# Side-chain replacements in a nanobody against a DUF2200 protein

The target is a DUF2200 domain-containing protein from Agarivorans, possibly a single domain of it: MKSTQEQDDQIANMVFSKIYPLYLTKVEKKARTSNELNQVISWLTGYSEAVLQKHINGSATFEAFFADATINPNAKLITGKICGYKVEEIDNPITQQVRYLDKLVDELAKGHELKKILRSA

The starting nanobody, numbered sequentially rather than by an antibody scheme: QVQLVETGGGLVQPGGSLKLSCAASGSISDLYAVGWYRQAPGKQRELVATMNIEGVIKSEDSVKGRFTISRDNAKNTVYLQMNSLKPEDTAVYYCNAQDYFKGFAHYWGQGTQVTVSS

This is the structural model for those sequences.
Amino acid sequence: MKSTQEQDDQIANMVFSKIYPLYLTKVEKKARTSNELNQVISWLTGYSEAVLQKHINGSATFEAFFADATINPNAKLITGKICGYKVEEIDNPITQQVRYLDKLVDELAKGHELKKILRSA
Amino acid sequence: QVQLVETGGGLVQPGGSLKLSCAASGSISDLYAVGWYRQAPGKQRELVATMNIEGVIKSEDSVKGRFTISRDNAKNTVYLQMNSLKPEDTAVYYCNAQDYFKGFAHYWGQGTQVTVSS
Repeated sequence: MKSTQEQDDQIANMVFSKIYPLYLTKVEKKARTSNELNQVISWLTGYSEAVLQKHINGSATFEAFFADATINPNAKLITGKICGYKVEEIDNPITQQVRYLDKLVDELAKGHELKKILRSA
Repeated sequence: QVQLVETGGGLVQPGGSLKLSCAASGSISDLYAVGWYRQAPGKQRELVATMNIEGVIKSEDSVKGRFTISRDNAKNTVYLQMNSLKPEDTAVYYCNAQDYFKGFAHYWGQGTQVTVSS
């Protein structure tokens, strides 16, 4: 299923620091930690802890957040459905990167082992 | 699934006020957006007012200055204060929520009738 231009624009313009608390609440309800969440985000984006903390406390949109990131080359191994979409079939690059993160957060919340969440070849 | 239940509708004279309430079955602080829509007979459902987690409030031009959306996270309740009511505000009013983790899926209440008539 393809996203619309309007949906892609909405996602790109969302502010990362305003969505991060939703991610944190989701994983903490399942006895996971902010440290584990931040490791997942750092793995996906290539951000150091310091840069990630600036974004957590900042105002970057998802577009800006991902534009400065170095996406892990193993992100392409992230497959399956999230939010009704197969992640590997998403056309818009920013939308796909956001859905990569959503998928990894979902796996944390479902109790998957961190070393399996952080894809390796 | 979030379940939404509206109360507070009724019959009111032009110029009057009503306050609608929407009780949610889950935490509204976990939702991306909450809001109110309305549908008059023979018309399409239209936005009245929404507020999202980023602090953005949107409302239809015809209700600006007259209607105020608010929320009480502790009570899991969304409100719509409607002042200076006009006959054209007559409609069924629906509570709405959007869940980020369900692809911004819309959840709707059953609706509550507001009738503005002299």

Every structure and outcome here is a computed prediction, and none has been confirmed by experiment.

Step 1. The replacement p.Tyr32Val falls in the binder's CDR1, where tyrosine rests against target Met14 and Ile19. The variant is predicted to bind more loosely than the baseline, which remains the starting design. Valine keeps Met14 but loses Ile19, and binder Phe104 picks up target Ile11. The short branched side chain probably covers too little of this nonpolar surface.

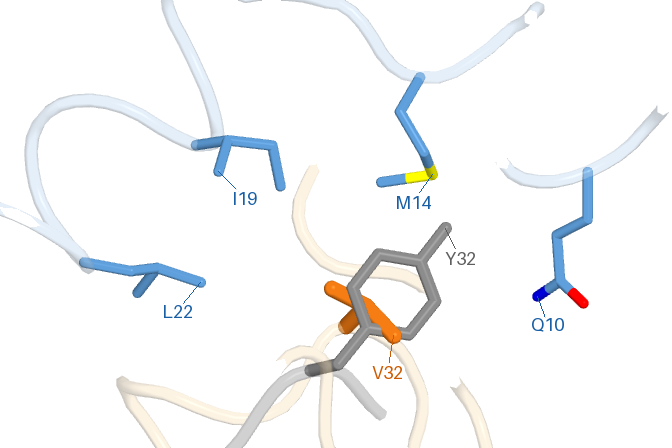
The site of p.Tyr32Val with target Gln10, Met14, Ile19 and Leu22, showing the old side chain in gray, the new one in orange and target residues in blue. These views use one predicted model apiece and draw its polar contacts as dashes; the description keeps to bonds found in a majority of the models.

Step 2. In CDR2, p.Ile53Gln exchanges an isoleucine that leans on Leu22 in a target helix. Carrying it, the binder is expected to attach less firmly, so isoleucine stays. Glutamine still meets Leu22, but neighbouring binder Glu54 loses its hold on target Val15 and Lys18. A polar amide may be a poor partner for leucine, and it seems to unsettle the loop.

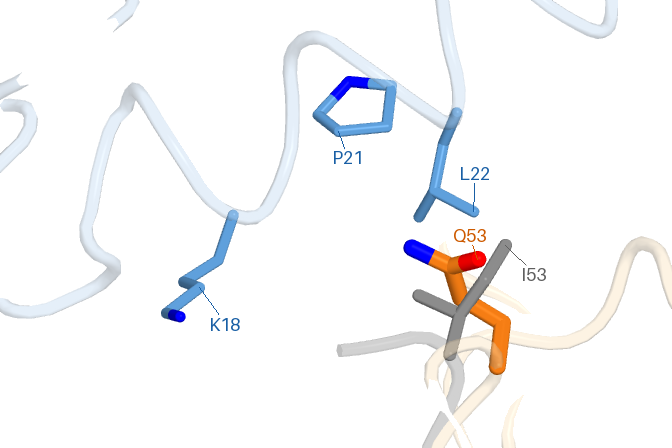
The site of p.Ile53Gln with target Lys18, Pro21 and Leu22, the old binder laid onto the new pose.

Step 3. Next comes p.Glu54Met, at a CDR2 glutamate that hydrogen-bonds to the backbone of target Val15 and lies against Lys18. The modelled grip tightens, and this variant becomes the baseline. Methionine gives up the hydrogen bond but spreads across target Met14, Val15, Lys18 and Ile19, while binder Tyr32 lets go of Ile19. A flexible, nonpolar chain likely suits this largely greasy patch better than a carboxylate, which is costly to strip of water.

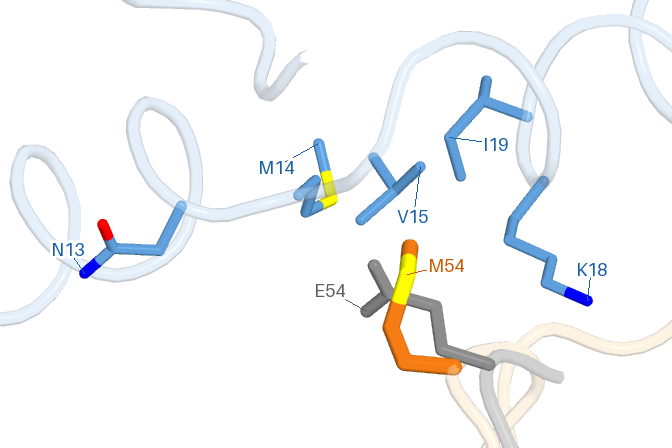
The site of p.Glu54Met with target Asn13, Met14, Val15, Lys18 and Ile19.

Step 4. In CDR3, p.Phe104Ser removes a ring that sits on target Gln10 and Met14. Predicted engagement of the target wanes sharply, and the baseline keeps phenylalanine. Serine finds no lasting partner, and binder Phe101 trades target Leu22 for Val105. The ring probably both shields Met14 from water and helps hold CDR3 in position.

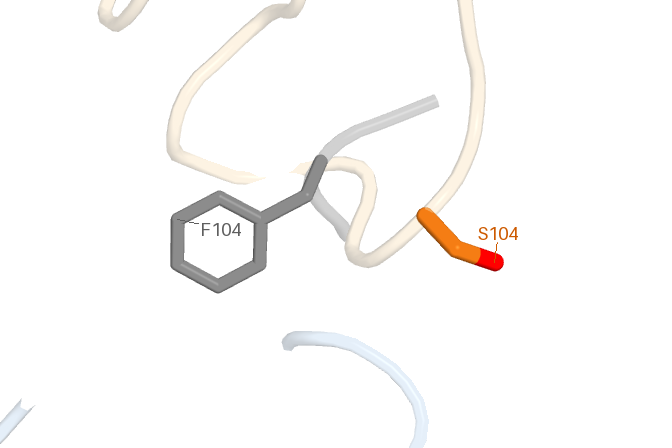
The site of p.Phe104Ser, the old binder laid onto the new pose, with no target residue near enough to draw.

Step 5. The binder is altered by p.Tyr100Trp. This CDR3 tyrosine nestles among target Met14, Ile19, Leu22, Tyr23 and Asp102, and hydrogen-bonds to Asp102. The computed grip is loosened, and the replacement is dropped. Tryptophan keeps a hydrogen bond to Asp102 and reaches target Phe62 and Val98, but leaves Leu22 and Tyr23. Binder Met54 loses Ile19, and binder Phe104 shifts from Met14 to Ile11, suggesting that the larger ring fits only by displacing its neighbours.

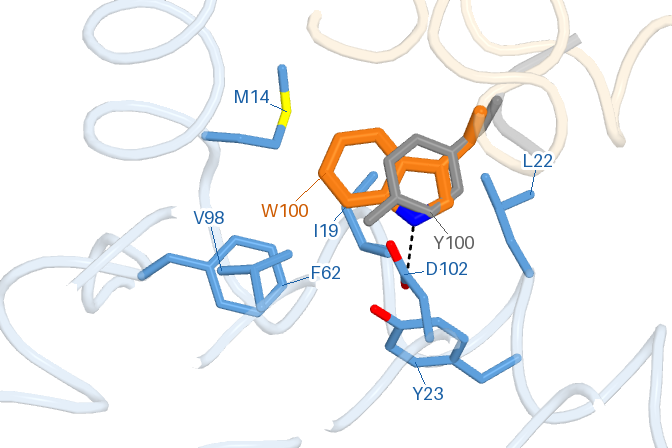
The site of p.Tyr100Trp with target Met14, Ile19, Leu22, Tyr23, Phe62, Val98 and Asp102.

Step 6. With p.Gly103Arg, a long cationic side chain replaces a CDR3 glycine that only grazes Cys83 in a target loop. The variant is predicted to bind far more loosely than the baseline and is set aside. Arginine does lie against target Cys83 and Tyr85, but it forms no salt bridge. Its bulk, or its charge in the vicinity of target Arg99, may cost more than the added contact returns.

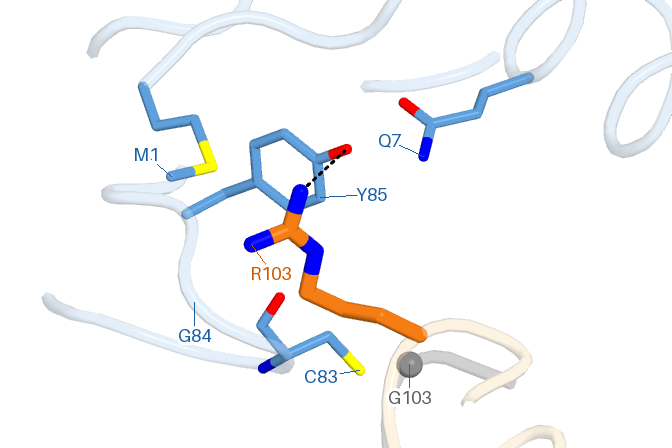
The site of p.Gly103Arg with target Met1, Gln7, Cys83, Gly84 and Tyr85.

Step 7. The replacement p.Phe101Glu changes a CDR3 ring that covers Leu22, Tyr23 and Lys26 along a target helix. With it, the binder is expected to attach much less firmly, and the baseline stands. Glutamate forms a salt bridge with Lys26 but abandons Leu22 and Tyr23, and the bridge from binder Asp30 to target Lys29 disappears. The new ion pair apparently cannot make up for the lost nonpolar packing.

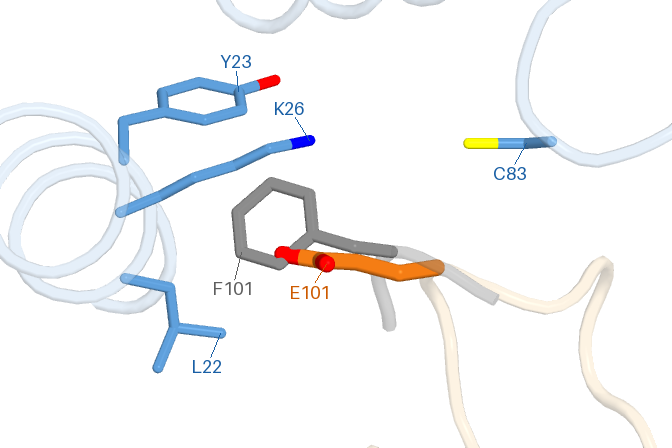
The site of p.Phe101Glu with target Leu22, Tyr23, Lys26 and Cys83.

Step 8. Back in CDR3, p.Tyr100Phe removes just the hydroxyl that bonds to target Asp102. The modelled grip loosens greatly, so tyrosine is retained. The ring still touches target Met14, Ile19, Tyr23 and Asp102, but the hydrogen bond and the Leu22 contact are gone, and binder Met54 slips off Ile19. Enclosing the aspartate without a donor is probably costly, which would explain why tryptophan, itself a donor, loses less.

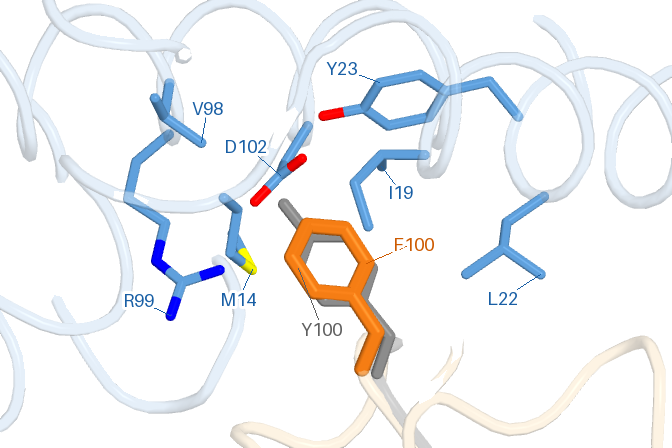
The site of p.Tyr100Phe with target Met14, Ile19, Leu22, Tyr23, Val98, Arg99 and Asp102.

Step 9. At the same position, p.Tyr100Asp puts a short acid in place of the ring that spans the target pocket from Met14 to Asp102. Predicted engagement falls steeply, and the variant is discarded. The binder adopts a different pose, in which the aspartate touches target Cys83 and pairs with Arg99 while sitting close to the like charge of Asp102. Repulsion and the loss of aromatic packing plausibly act together.

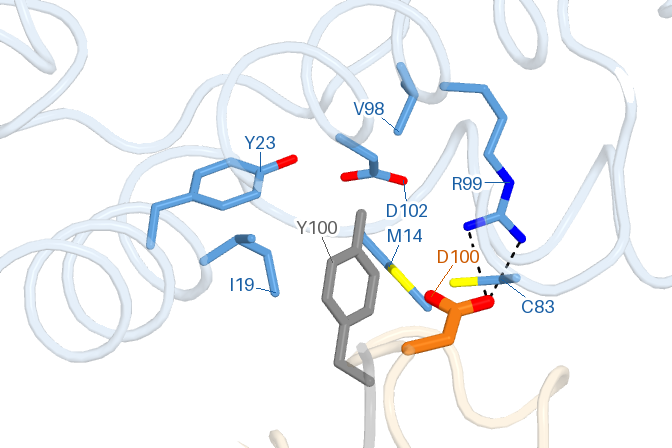
The site of p.Tyr100Asp with target Met14, Ile19, Tyr23, Cys83, Val98, Arg99 and Asp102.

Step 10. In CDR1, p.Asp30Arg reverses the charge of an aspartate that forms a salt bridge with target Lys29. The predicted grip is thereby loosened, and the baseline keeps aspartate. Arginine settles against target Thr25 with its positive charge near Lys29. An attraction is lost and a repulsion introduced, which likely accounts for the decline.

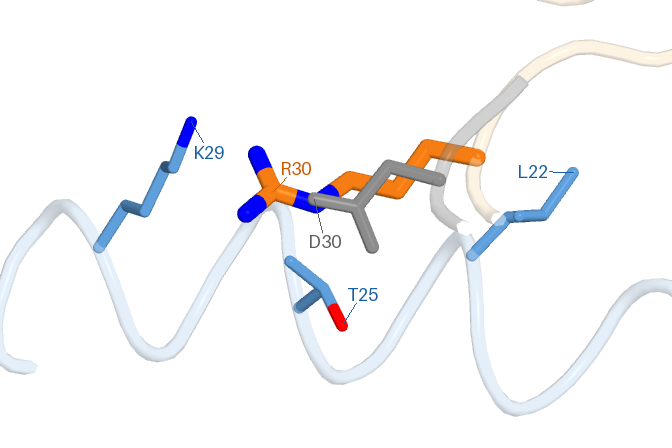
The site of p.Asp30Arg with target Leu22, Thr25 and Lys29.

Step 11. The replacement p.Phe101Leu puts an aliphatic side chain where the binder's ring meets target Leu22, Tyr23 and Lys26. The variant is predicted to bind more loosely than the baseline and is not kept. Leucine touches the same residues, and binder Tyr32 gains target Gln10, so the contacts alone do not explain the loss. A broad, flat ring may simply cover the helix more completely.

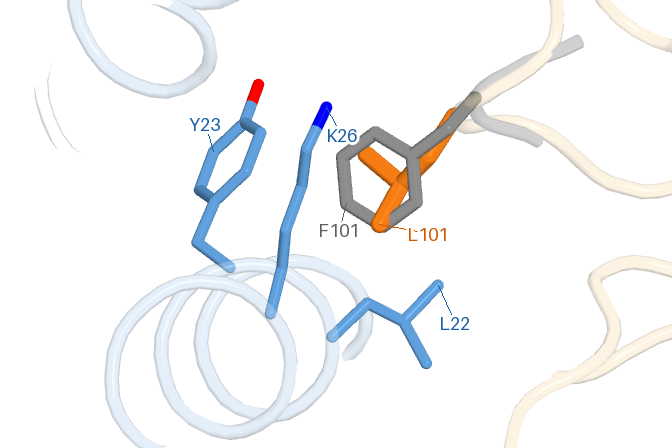
The site of p.Phe101Leu with target Leu22, Tyr23 and Lys26.

Step 12. With p.Tyr100Leu, the binder gives up both the ring that lies among target Met14, Ile19, Leu22 and Tyr23 and the hydroxyl that bonds to Asp102. It is expected to attach far less firmly, and the baseline is unchanged. No reliable pose emerges, so new contacts cannot be assigned. Together with the other replacements here, this suggests that the pocket needs an aromatic shape as well as a donor.

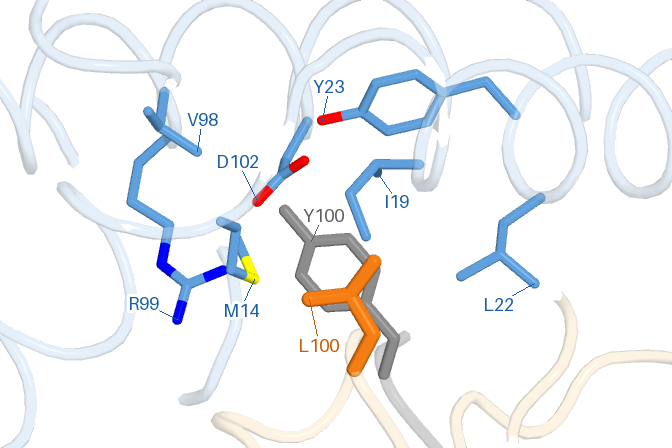
The site of p.Tyr100Leu with target Met14, Ile19, Leu22, Tyr23, Val98, Arg99 and Asp102.

Step 13. In CDR1, p.Leu31Tyr enlarges a residue that only brushes target Leu22. The modelled grip tightens, and the variant becomes the baseline, now carrying p.Leu31Tyr + p.Glu54Met. Tyrosine makes just as faint a contact with Leu22, so the interface offers no direct explanation. The ring might support the shape of the binder's own loops, but that is conjecture.

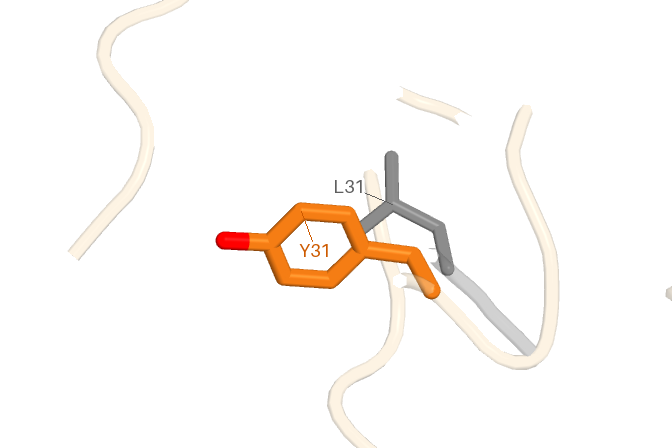
The site of p.Leu31Tyr, with no target residue near enough to draw.

Step 14. The replacement p.Phe101Tyr adds a hydroxyl to the CDR3 ring lying on target Leu22, Tyr23 and Lys26. Predicted engagement wanes, and phenylalanine stays. Tyrosine keeps Tyr23 and Lys26, but now hydrogen-bonds to the backbone of Leu22 instead of packing against that residue. A helical backbone usually has its hydrogen bonds satisfied already, so the new bond may be worth less than the packing it displaces.

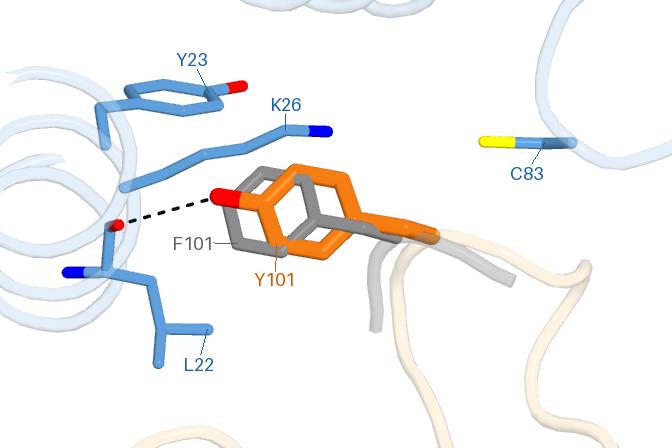
The site of p.Phe101Tyr with target Leu22, Tyr23, Lys26 and Cys83.

Step 15. The binder is altered by p.Gly103Asn, at the CDR3 glycine that skims target Cys83. Its computed grip is tightened, and the replacement joins the baseline. Asparagine rests on Cys83 and hydrogen-bonds to target Gln7 and Arg99. Binder Met54 loses target Ile19, and binder Tyr100 loses a hydrogen bond to target Tyr23 that the previous baseline makes. A compact, neutral amide seems able to serve these polar neighbours without arginine's bulk or charge.

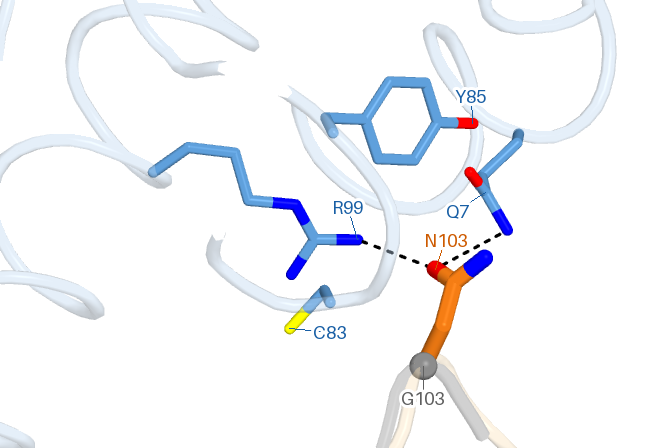
The site of p.Gly103Asn with target Gln7, Cys83, Tyr85 and Arg99.

Step 16. In CDR1, p.Ser29Pro replaces a serine that makes only glancing contact with target Leu22. The variant is predicted to bind far more loosely than the baseline, so serine remains. No dependable pose is found, leaving no contacts to interpret. Proline restricts the backbone and removes its amide hydrogen, which could distort the loop that presents binder Asp30 and Tyr32.

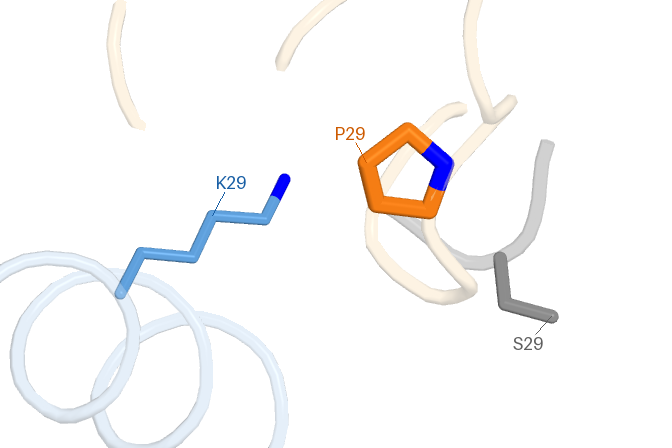
The site of p.Ser29Pro with target Lys29, the variant laid onto the earlier design's pose.

Step 17. With p.Asp30Ser, a small neutral residue replaces the CDR1 partner of target Lys29. The binder is expected to attach less firmly, and the baseline again keeps aspartate. Serine merely grazes target Leu22, Thr25 and Lys29, while target Ile19 loses binder Tyr32 and Ile53 and regains Met54. Since neutral and positive replacements both fall short, the salt bridge itself probably contributes.

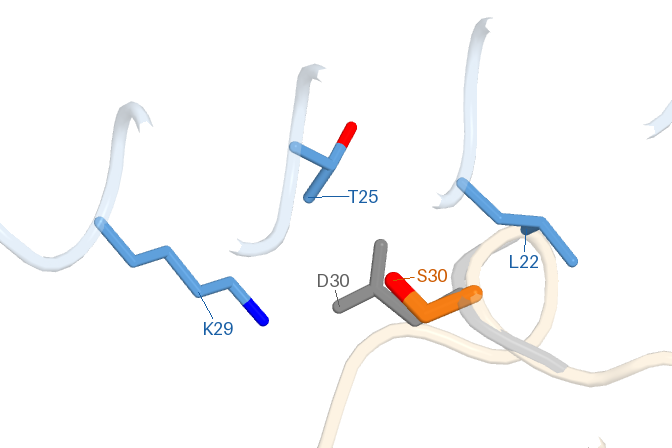
The site of p.Asp30Ser with target Leu22, Thr25 and Lys29.

Step 18. The replacement p.Phe101Arg brings a positive charge to the CDR3 position facing target Leu22, Tyr23 and Lys26. The modelled grip loosens greatly, and the baseline holds. The variant has no trustworthy pose, so the reason is uncertain. Arginine could repel Lys26, but glutamate also fares very poorly, suggesting that either charge is ill suited to this mostly nonpolar spot.

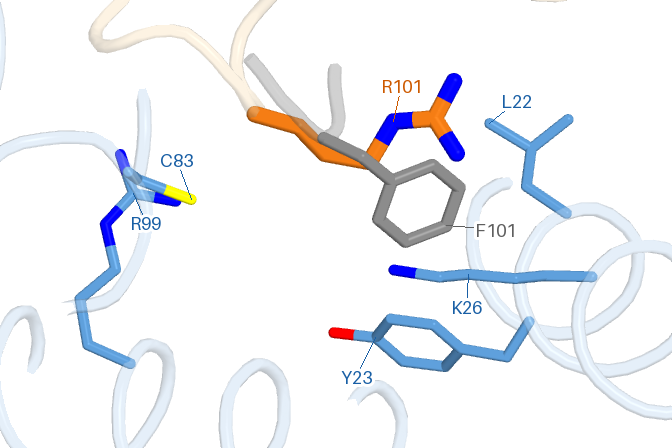
The site of p.Phe101Arg with target Leu22, Tyr23, Lys26, Cys83 and Arg99.

The best design overall carries p.Leu31Tyr + p.Glu54Met + p.Gly103Asn. It is predicted to bind far more tightly than the starting nanobody, and its interface is modelled with confidence.

Its sequence is: QVQLVETGGGLVQPGGSLKLSCAASGSISDYYAVGWYRQAPGKQRELVATMNIMGVIKSEDSVKGRFTISRDNAKNTVYLQMNSLKPEDTAVYYCNAQDYFKNFAHYWGQGTQVTVSS

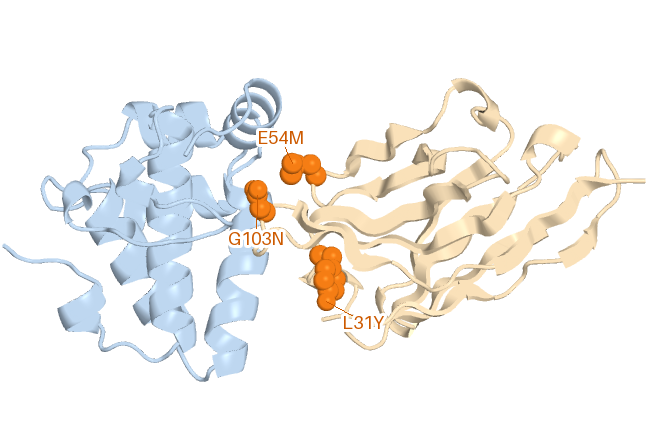
The whole final complex, with the target in pale blue, the binder in pale orange and the side chains that differ from the start as orange spheres.

The predictions favor a binder that covers the target's nonpolar surface around Met14, Ile19, Leu22 and Tyr23, with CDR3 carrying much of the interface. Binder position 100 does best as tyrosine, whose ring packs against target Met14 while its hydroxyl bonds to Asp102. Position 101 prefers phenylalanine over the target helix at Leu22, Tyr23 and Lys26, and position 104 favors its ring against target Gln10, Ile11 and Met14.

Around this core, the predictions favor nonpolar side chains at binder positions 53 and 54, with isoleucine on target Lys18, Ile19 and Leu22 and methionine on Met14, Val15 and Lys18. Binder Tyr32 adds cover over target Met14 and Ile19, and tyrosine is preferred at binder position 31 for reasons the contacts leave open. Polar residues help where they have matching partners: binder Asp30 opposite target Lys29, and binder Asn103 beside target Gln7 and Arg99.

The predictions argue against shrinking the binder's aromatic residues at 32, 100, 101 and 104, removing the donor at 100, or placing a charge at 100 or 101. They also disfavor arginine at 103, loss of the acid at 30, and proline at 29. On this target, a new salt bridge or hydrogen bond is not expected to help when it comes at the expense of nonpolar packing.